The binder, a nanobody, covers a surface made of a helical stretch, a long loop and the edge of a sheet on an ABM domain-containing protein from unclassified Acidobacteriota. Nobody has measured binding here: every structure and outcome is computed.

Target sequence: MIVVMNRITVTEGREQEFEETFKNRDRAVDEAPGFIEMKVLRPLEGRTYVVMTRWQTRAAFQEWTESQAFISAHRKQPQGLAEMRPTLEIYEVFTQ

Starting nanobody: QVQLVETGGGLVQPGGSLRLSCTASGFLSDNVFMTWYRQAPGKQRELVAVILNDGSSRNYTDSVRGRFTISRDNTKNMVYLQMNSLKPEDTAVYYCNVLWFGSWGQGTQVTVSS

Predicted starting complex, target first:
């Protein structure tokens, strides 16, 4: 079981716009084989949000990234929402 | 601060080929998605291809699948887009970027003229 974290530092003043994007998001990932859950985390301090997804296997995550649903979910990249390069972190869950 | 510079565009006949290059000045992690987007006149910028920068995953929009290949050279901090069987509808300014990053370079013009 793996967790993928995409850390996105949102441009100052654009936080509400960023949050509305995820409230209205395409839920195509919810139907991906091996997908377990998605959580979008608002920082309590600062402006770095985390988009967390949990997957049964790393292979399931890779199949999602290679799918047309992934392309459709990312077809348009919002301008100016992320002020720093997002970072992707991948973890294995060692407890449950 | 990382800047991304696109090169390799030009004028080409239908059916021709071009290779675009993306040079990064600065650090690029293996755990980022590098992308090519394109913007045709009067249209919104759209995703063309994506690679997980460690090379483990690649994807393409349907209109270019089988014709375009995204690749990376880790030793040169470069990302490439090999474009084959070019069509007039591929005419656009092409941009490379990190997925979700909000800063764009100048891009490189690709013109496919019949």
């Amino acid at each position: 079981m793996i967790v993928v974290m995409n850390r996105i530092t949102v441009t100052e003043g654009r936080e509400q716009e960023f949050e509305e994007t995820f409230k209205n998001r395409d839920r195509a990932v919810d139907e991906a084989p091996g997908f377990i859950e998605m959580k979008v985390l608002r920082p309590l301090e600062g402006r770095t949000y985390v988009v967390m997804t949990r997957w049964q296997t790393r292979a399931a995550f890779q199949e999602w990234t290679e799918s047309q649903a992934f392309i459709s979910a990312h077809r348009k990249q919002p301008q100016g929402l992320a002020e720093m390069r997002p970072t992707l972190e991948i973890y294995e869950v060692f407890t449950q | 601060q990382v800047q991304l510079v696109e090169t390799g565009g030009g004028l080409v006949q239908p059916g021709g080929s071009l290779r675009l290059s993306c040079t990064a000045s600065g650090f690029l992690s293996d755990n980022v998605f590098m992308t090519w987007y394109r913007q045709a006149p009067g249209k919104q910028r759209e995703l063309v291809a994506v690679i997980l920068n460690d090379g483990s995953s690649r994807n393409y929009t349907d209109s270019v699948r089988g014709r375009f290949t995204i690749s990376r050279d880790n030793t040169k901090n470069m990302v490439y887009l090999q474009m084959n069987s070019l069509k007039p509808e591929d005419t656009a300014v092409y941009y490379c970027n990190v997925l979700w990053f909000g800063s764009w370079g100048q891009g490189t013009q690709v013109t496919v003229s019949s």

Residues are numbered sequentially along each chain, without an antibody numbering scheme. Edited residues are always the binder's, and their partners are the target's. Each variant is built on and compared with the reference, the best design so far.

## Positions 31 and 53

Asn31 in CDR1 rests against target Leu88 and forms a backbone hydrogen bond with it, while Asn53 in CDR2 has no lasting partner. Could Asn31 to Leu and Asn53 to Gly cost the binder some of its grip?

No, the predicted grip tightens, and both edits enter the reference. Leu31 touches Leu88 and now Ile90, while Gly53 has no steady contact. Leucine plausibly suits this hydrophobic patch, though the edits are not tested separately.

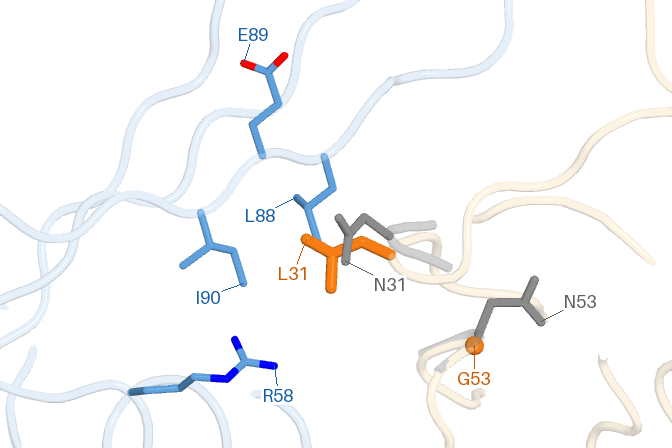
Asn31 to Leu and Asn53 to Gly near target Leu88 and Ile90, with old side chains gray, new ones orange and target residues blue. These views use one predicted model apiece and draw its polar contacts as dashes; a bond that most other predictions lack is treated as absent in the text.

## Positions 28, 32, 98 and 102

Leu28 in CDR1 and Val98 in CDR3 lean on target Arg85; Val32 and Gly102, in the same respective loops, hold nothing steadily. What is the verdict on Leu28 to Ile, Val32 to Thr, Val98 to Thr and Gly102 to Arg?

Beneficial, by prediction, so all four are carried forward. Ile28 lets go, but Thr32 hydrogen-bonds to Thr87 and Thr98 to Arg85. Arg102 lies against Gly80 and Glu83 and bonds backbone to backbone with Ala82. The binder's N-terminus also engages target Met84 and Arg85. Threonine adds a hydroxyl to a valine-like shape, which may suit these polar partners, but credit belongs to the group.

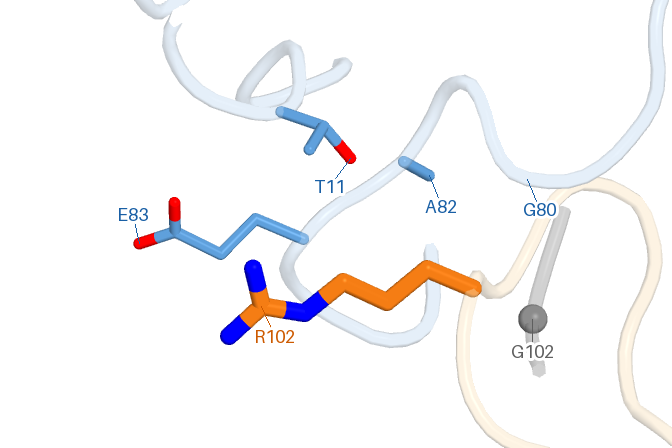
Gly102 to Arg beside target Thr11, Gly80, Ala82 and Glu83.

## Position 31

Leu31 touches target Leu88 and Ile90. What impact does Leu31 to Ile have on binding strength?

Predicted strength falls sharply. Ile31 keeps Leu88 but misses Ile90, and binder Thr32 and Gln1 lose their holds. Isoleucine branches closer to the backbone, so shape probably matters here as well as hydrophobicity.

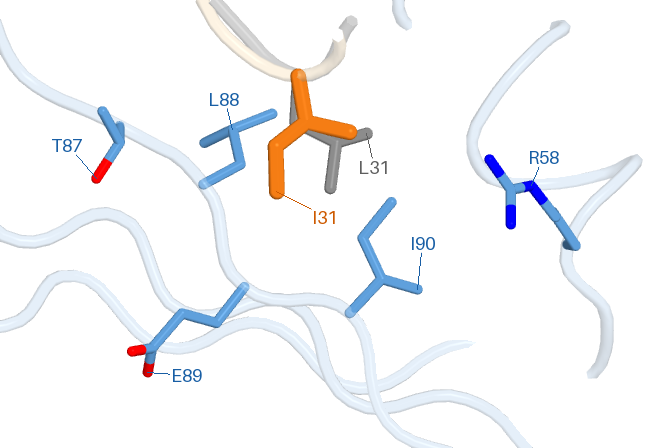
Leu31 to Ile near target Thr87, Leu88 and Ile90.

## Positions 29 and 58

Ser29 in CDR1 grazes target Thr87, and the binder's Arg58 in CDR2 grazes Glu66. What do Ser29 to Arg and Arg58 to Lys do to binding?

They weaken it in the model. Arg29 finds no steady partner, Lys58 still only brushes Glu66, and the bond from binder Thr32 to Thr87 disappears. A bulky arginine might disturb CDR1, but neither edit can be blamed alone.

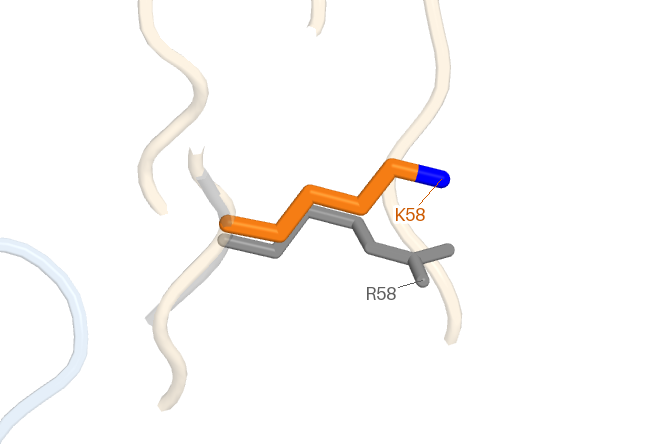
Arg58 to Lys on the binder, with no target residue close enough to draw.

## Position 58

The binder's Arg58 only skims target Glu66. What verdict describes the predicted consequence of Arg58 to Gly?

Improvement, and Gly58 joins the reference. It has no steady contact itself. Binder Arg45, Leu47 and Val50 gain contacts with target Gln79, Arg75 and Phe70 respectively, while binder Asp54 loses its salt bridge to the target's Arg58, and binder Ser56 and Ser57 lose hydrogen bonds. Glycine's flexibility may let CDR2 resettle, though this exchange does not clearly explain the gain.

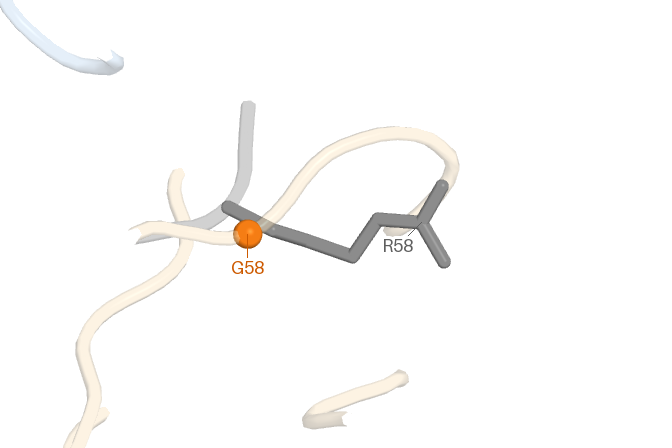
Arg58 to Gly on the binder, with no target residue within drawing range.

## Position 59

Asn59 in CDR2 hydrogen-bonds to the backbone of target Thr65, Glu66 and Ser67, and touches Ile71. Does Asn59 to Asp help, hurt or make no difference?

It hurts predicted binding badly, and the binder can no longer be placed reliably. Asparagine's amide can donate hydrogen bonds to backbone carbonyls. Aspartate cannot, and it brings negative charge near Glu66, both likely reasons.

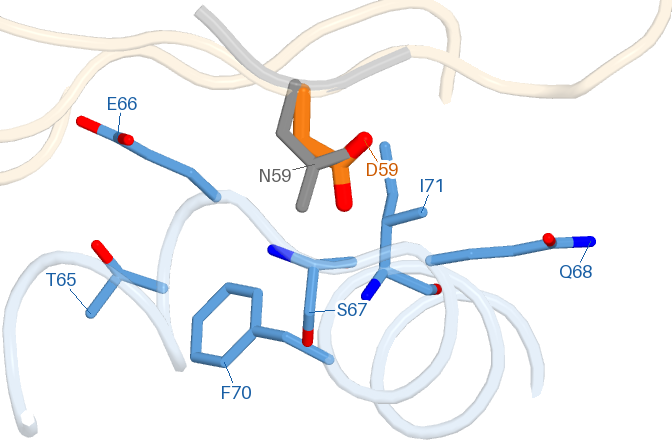
Asn59 to Asp, laid onto the reference pose near target Thr65, Glu66 and Ser67.

## Positions 31 and 101

Leu31 covers target Leu88 and Ile90, and Phe101 in CDR3 lies along Glu83, Met84 and Arg85. Could Leu31 to Gly and Phe101 to Leu loosen the grip?

Yes, the modelled grip is far looser. Gly31 keeps only the backbone bond to Leu88, and Leu101 reaches only Met84. Both smaller residues cover less of the target, which probably accounts for the loss.

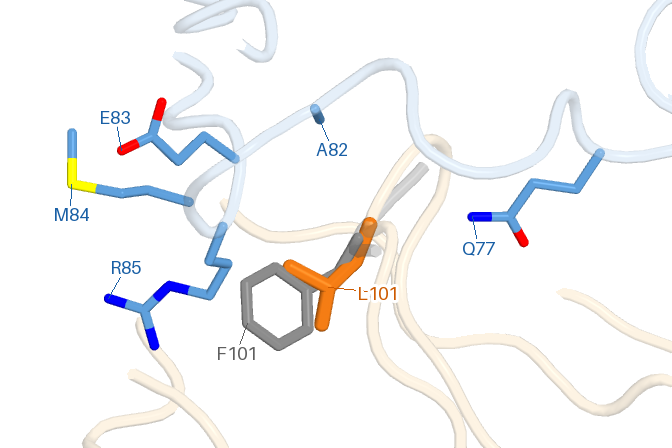
Phe101 to Leu beside target Glu83, Met84 and Arg85.

## Positions 58, 98, 100 and 102

Gly58 has no steady partner, and Thr98 bonds to target Arg85. Trp100 in CDR3 touches Asn6, His74 and Pro86 and bonds to Gln77, Leu81 and Ala82; Arg102 meets Thr11, Gly80, Ala82 and Glu83. What is the verdict on Gly58 to Arg, Thr98 to Val, Trp100 to Gly and Arg102 to Asp?

The prediction is strongly detrimental, and the binder shifts position. Gly100 only brushes the loop, Val98 loses the hydrogen bond, Asp102 moves to Pro78 and Gly80, and the restored arginine grazes Glu66. Losing the large indole ring is a likely contributor, though it is not isolated.

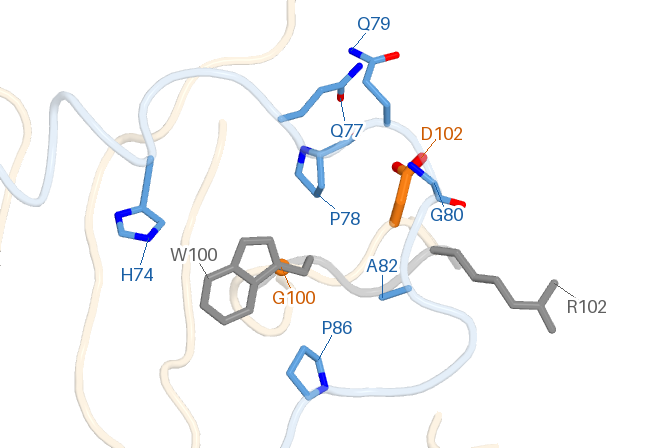
Trp100 to Gly and Arg102 to Asp near target His74, Gln77, Gly80 and Pro86.

## Positions 31, 32, 98 and 102

Leu31 reaches target Ile90, Thr32 bonds to Thr87, Thr98 bonds to Arg85, and Arg102 lies by Glu83. How do Leu31 to Asn, Thr32 to Val, Thr98 to Val and Arg102 to Gly affect binding strength?

Computed strength drops steeply. With the starting residues back, Asn31 misses Ile90, neither valine offers a side-chain hydrogen bond, and Gly102 hardly meets the loop. The four replaced side chains evidently matter as a set.

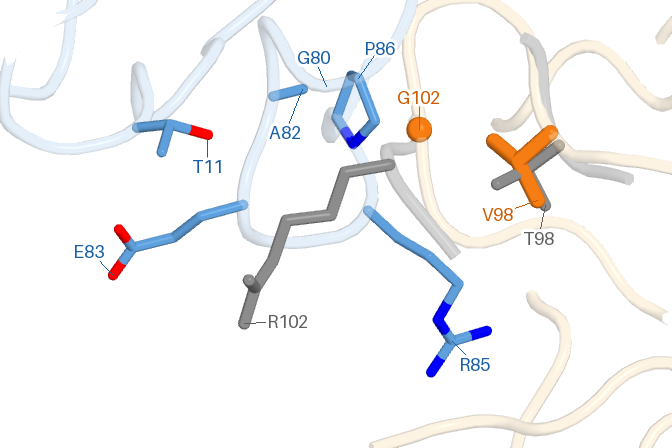
Arg102 to Gly and Thr98 to Val near target Gly80, Glu83 and Arg85.

## Position 97

Asn97 in CDR3 hydrogen-bonds to target Arg85. What does Asn97 to Thr do to binding?

It greatly weakens predicted binding. Thr97 has no lasting contact, and binder Gln1 and Thr32 lose their holds too. Threonine is polar but probably too short to reach Arg85 from here.

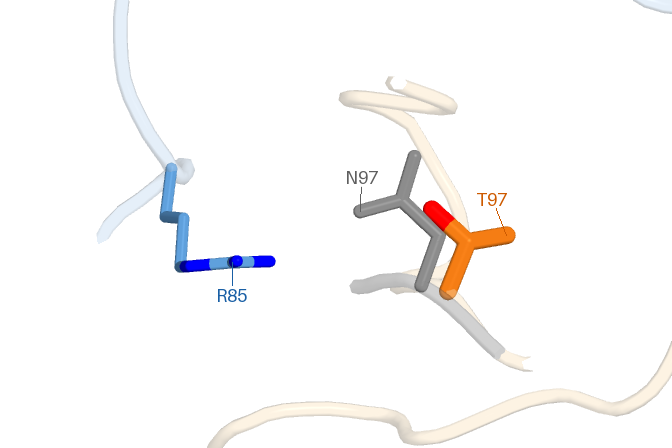
Asn97 to Thr beside target Arg85.

## Positions 50 and 101

Val50 in CDR2 sits against target Phe70 and Ile71, and Phe101 against Glu83, Met84 and Arg85. What is predicted for Val50 to Glu with Phe101 to Arg?

Decline, a severe one, with no trustworthy binding arrangement. Glutamate would put charge on a hydrophobic patch, and arginine would sit beside the like-charged Arg85. Either could be responsible.

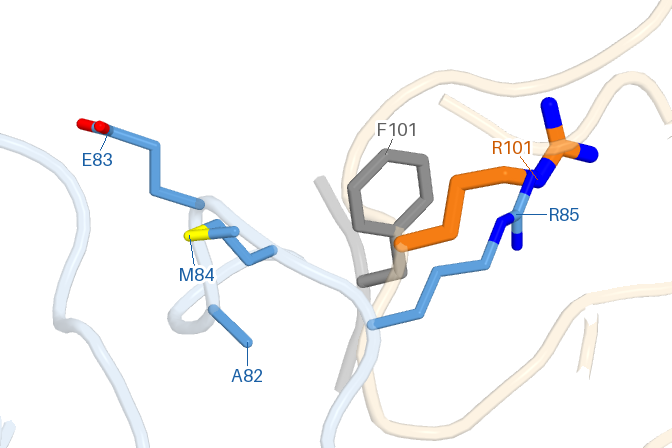
Phe101 to Arg, laid onto the reference pose near target Glu83, Met84 and Arg85.

## Positions 31, 52, 57 and 99

Leu31 touches target Leu88 and Ile90. In CDR2, Leu52 touches Phe61 and Leu88, and Ser57 touches Glu66; in CDR3, Leu99 meets His74. Do Leu31 to Phe, Leu52 to Gln, Ser57 to Thr and Leu99 to Ser help, hurt or change nothing?

They hurt greatly in the prediction, leaving the binder's placement uncertain. Polar replacements at 52 and 99 may sacrifice hydrophobic contact, and phenylalanine may crowd position 31, but the causes cannot be separated.

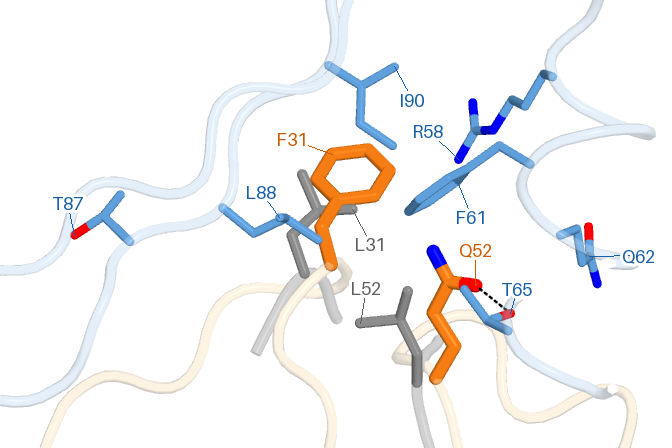
Leu31 to Phe and Leu52 to Gln near target Phe61, Leu88 and Ile90.

## Positions 32, 50, 57 and 98

Thr32 and Thr98 bond to target Thr87 and Arg85 respectively, Val50 meets Phe70 and Ile71, and Ser57 meets Glu66. Could Thr32 to Ile, Val50 to Trp, Ser57 to Phe and Thr98 to Tyr cost some grip?

Yes, a great deal of the predicted grip goes, and no dependable complex emerges. Every replacement is larger, so crowding is a reasonable guess.

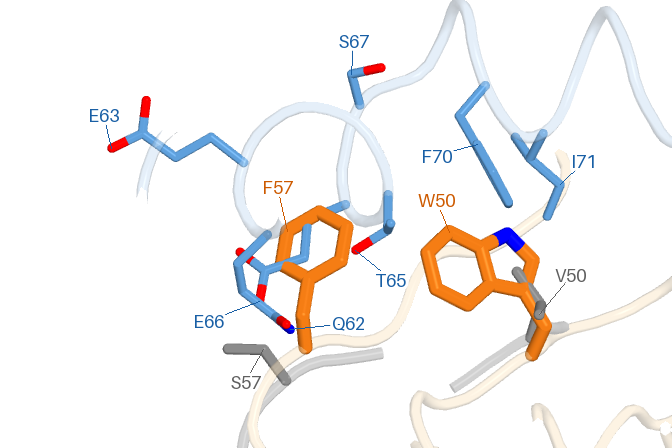
Val50 to Trp and Ser57 to Phe, laid onto the reference pose near target Glu66, Phe70 and Ile71.

## Positions 31 and 32

Leu31 holds target Leu88 and Ile90, and Thr32 bonds to Thr87. What is the verdict on Leu31 to Asn and Thr32 to Ser?

Highly detrimental, as modelled. Asn31 still touches Leu88 but loses the backbone bond and Ile90. Ser32 only grazes Arg85, so keeping a hydroxyl is apparently not enough to preserve the Thr87 bond, at least beside Asn31.

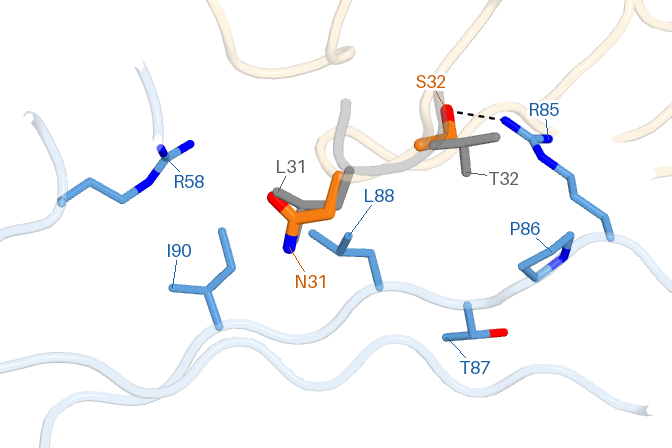
Leu31 to Asn and Thr32 to Ser near target Arg85, Thr87, Leu88 and Ile90.

## Positions 31, 33, 52 and 59

Leu31, Phe33 in CDR1 and Leu52 all touch target Leu88, with Phe33 also meeting Thr65 and Phe70. Asn59 bonds to the backbone around Glu66. What impact do Leu31 to Glu, Phe33 to Leu, Leu52 to Gln and Asn59 to Leu have?

Expected binding strength plunges, and the model cannot settle on a placement. The edits probably erode the hydrophobic cluster around Leu88, while Leu59, like aspartate, has no side-chain hydrogen bond donor.

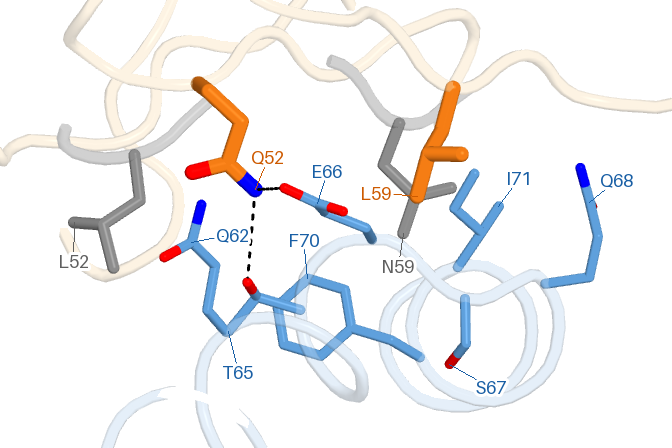
Asn59 to Leu and Leu52 to Gln near target Thr65, Glu66 and Ser67.

## Position 52

Leu52 rests against target Phe61 and Leu88. What does Leu52 to Ile do to binding?

Nothing notable; predicted binding holds about steady, and the reference keeps leucine. Ile52 retains Leu88 and trades Phe61 for Thr65. This site seems to accept either shape, unlike position 31.

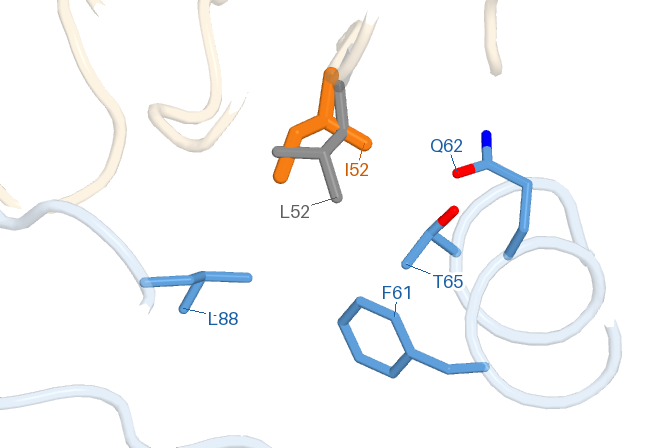
Leu52 to Ile near target Phe61, Thr65 and Leu88.

## What this target wants

The best design is the Arg58 to Gly variant, which also carries Ile28, Leu31, Thr32, Gly53, Thr98 and Arg102. Its predicted binding is far better than the starting nanobody's, and its interface is modelled with confidence.

Final sequence: QVQLVETGGGLVQPGGSLRLSCTASGFISDLTFMTWYRQAPGKQRELVAVILGDGSSGNYTDSVRGRFTISRDNTKNMVYLQMNSLKPEDTAVYYCNTLWFRSWGQGTQVTVSS

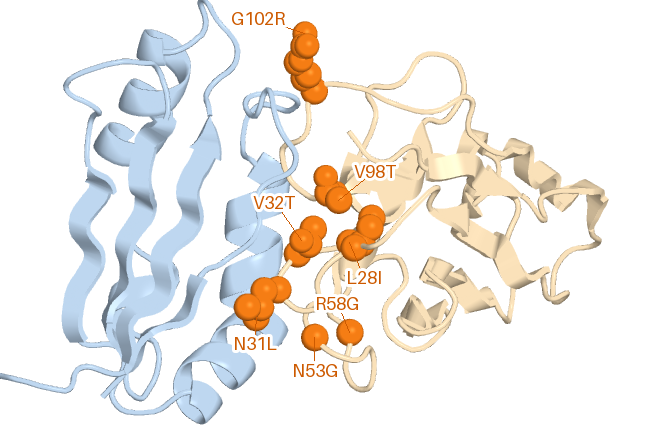
The final complex, with the target pale blue, the binder pale orange and side chains that differ from the start as orange spheres.

The predictions favor a hydrophobic face against target Phe61, Phe70, Ile71, Leu88 and Ile90: leucine specifically at binder position 31, leucine or isoleucine at 52, and Phe33 and Val50 alongside. They also favor well-placed polar groups, with Asn59 facing the backbone around target Glu66, Asn97 and Thr98 meeting Arg85, and Thr32 meeting Thr87. Large side chains at binder Trp100, Phe101 and Arg102 cover the target's long loop, and glycine beats arginine at binder position 58.

The clearest things to avoid, from single edits, are isoleucine at 31, aspartate at 59 and threonine at 97. Combined edits also argue, less specifically, against charge on the hydrophobic face, bulky residues at 50 and 57, and smaller ones at 100 to 102.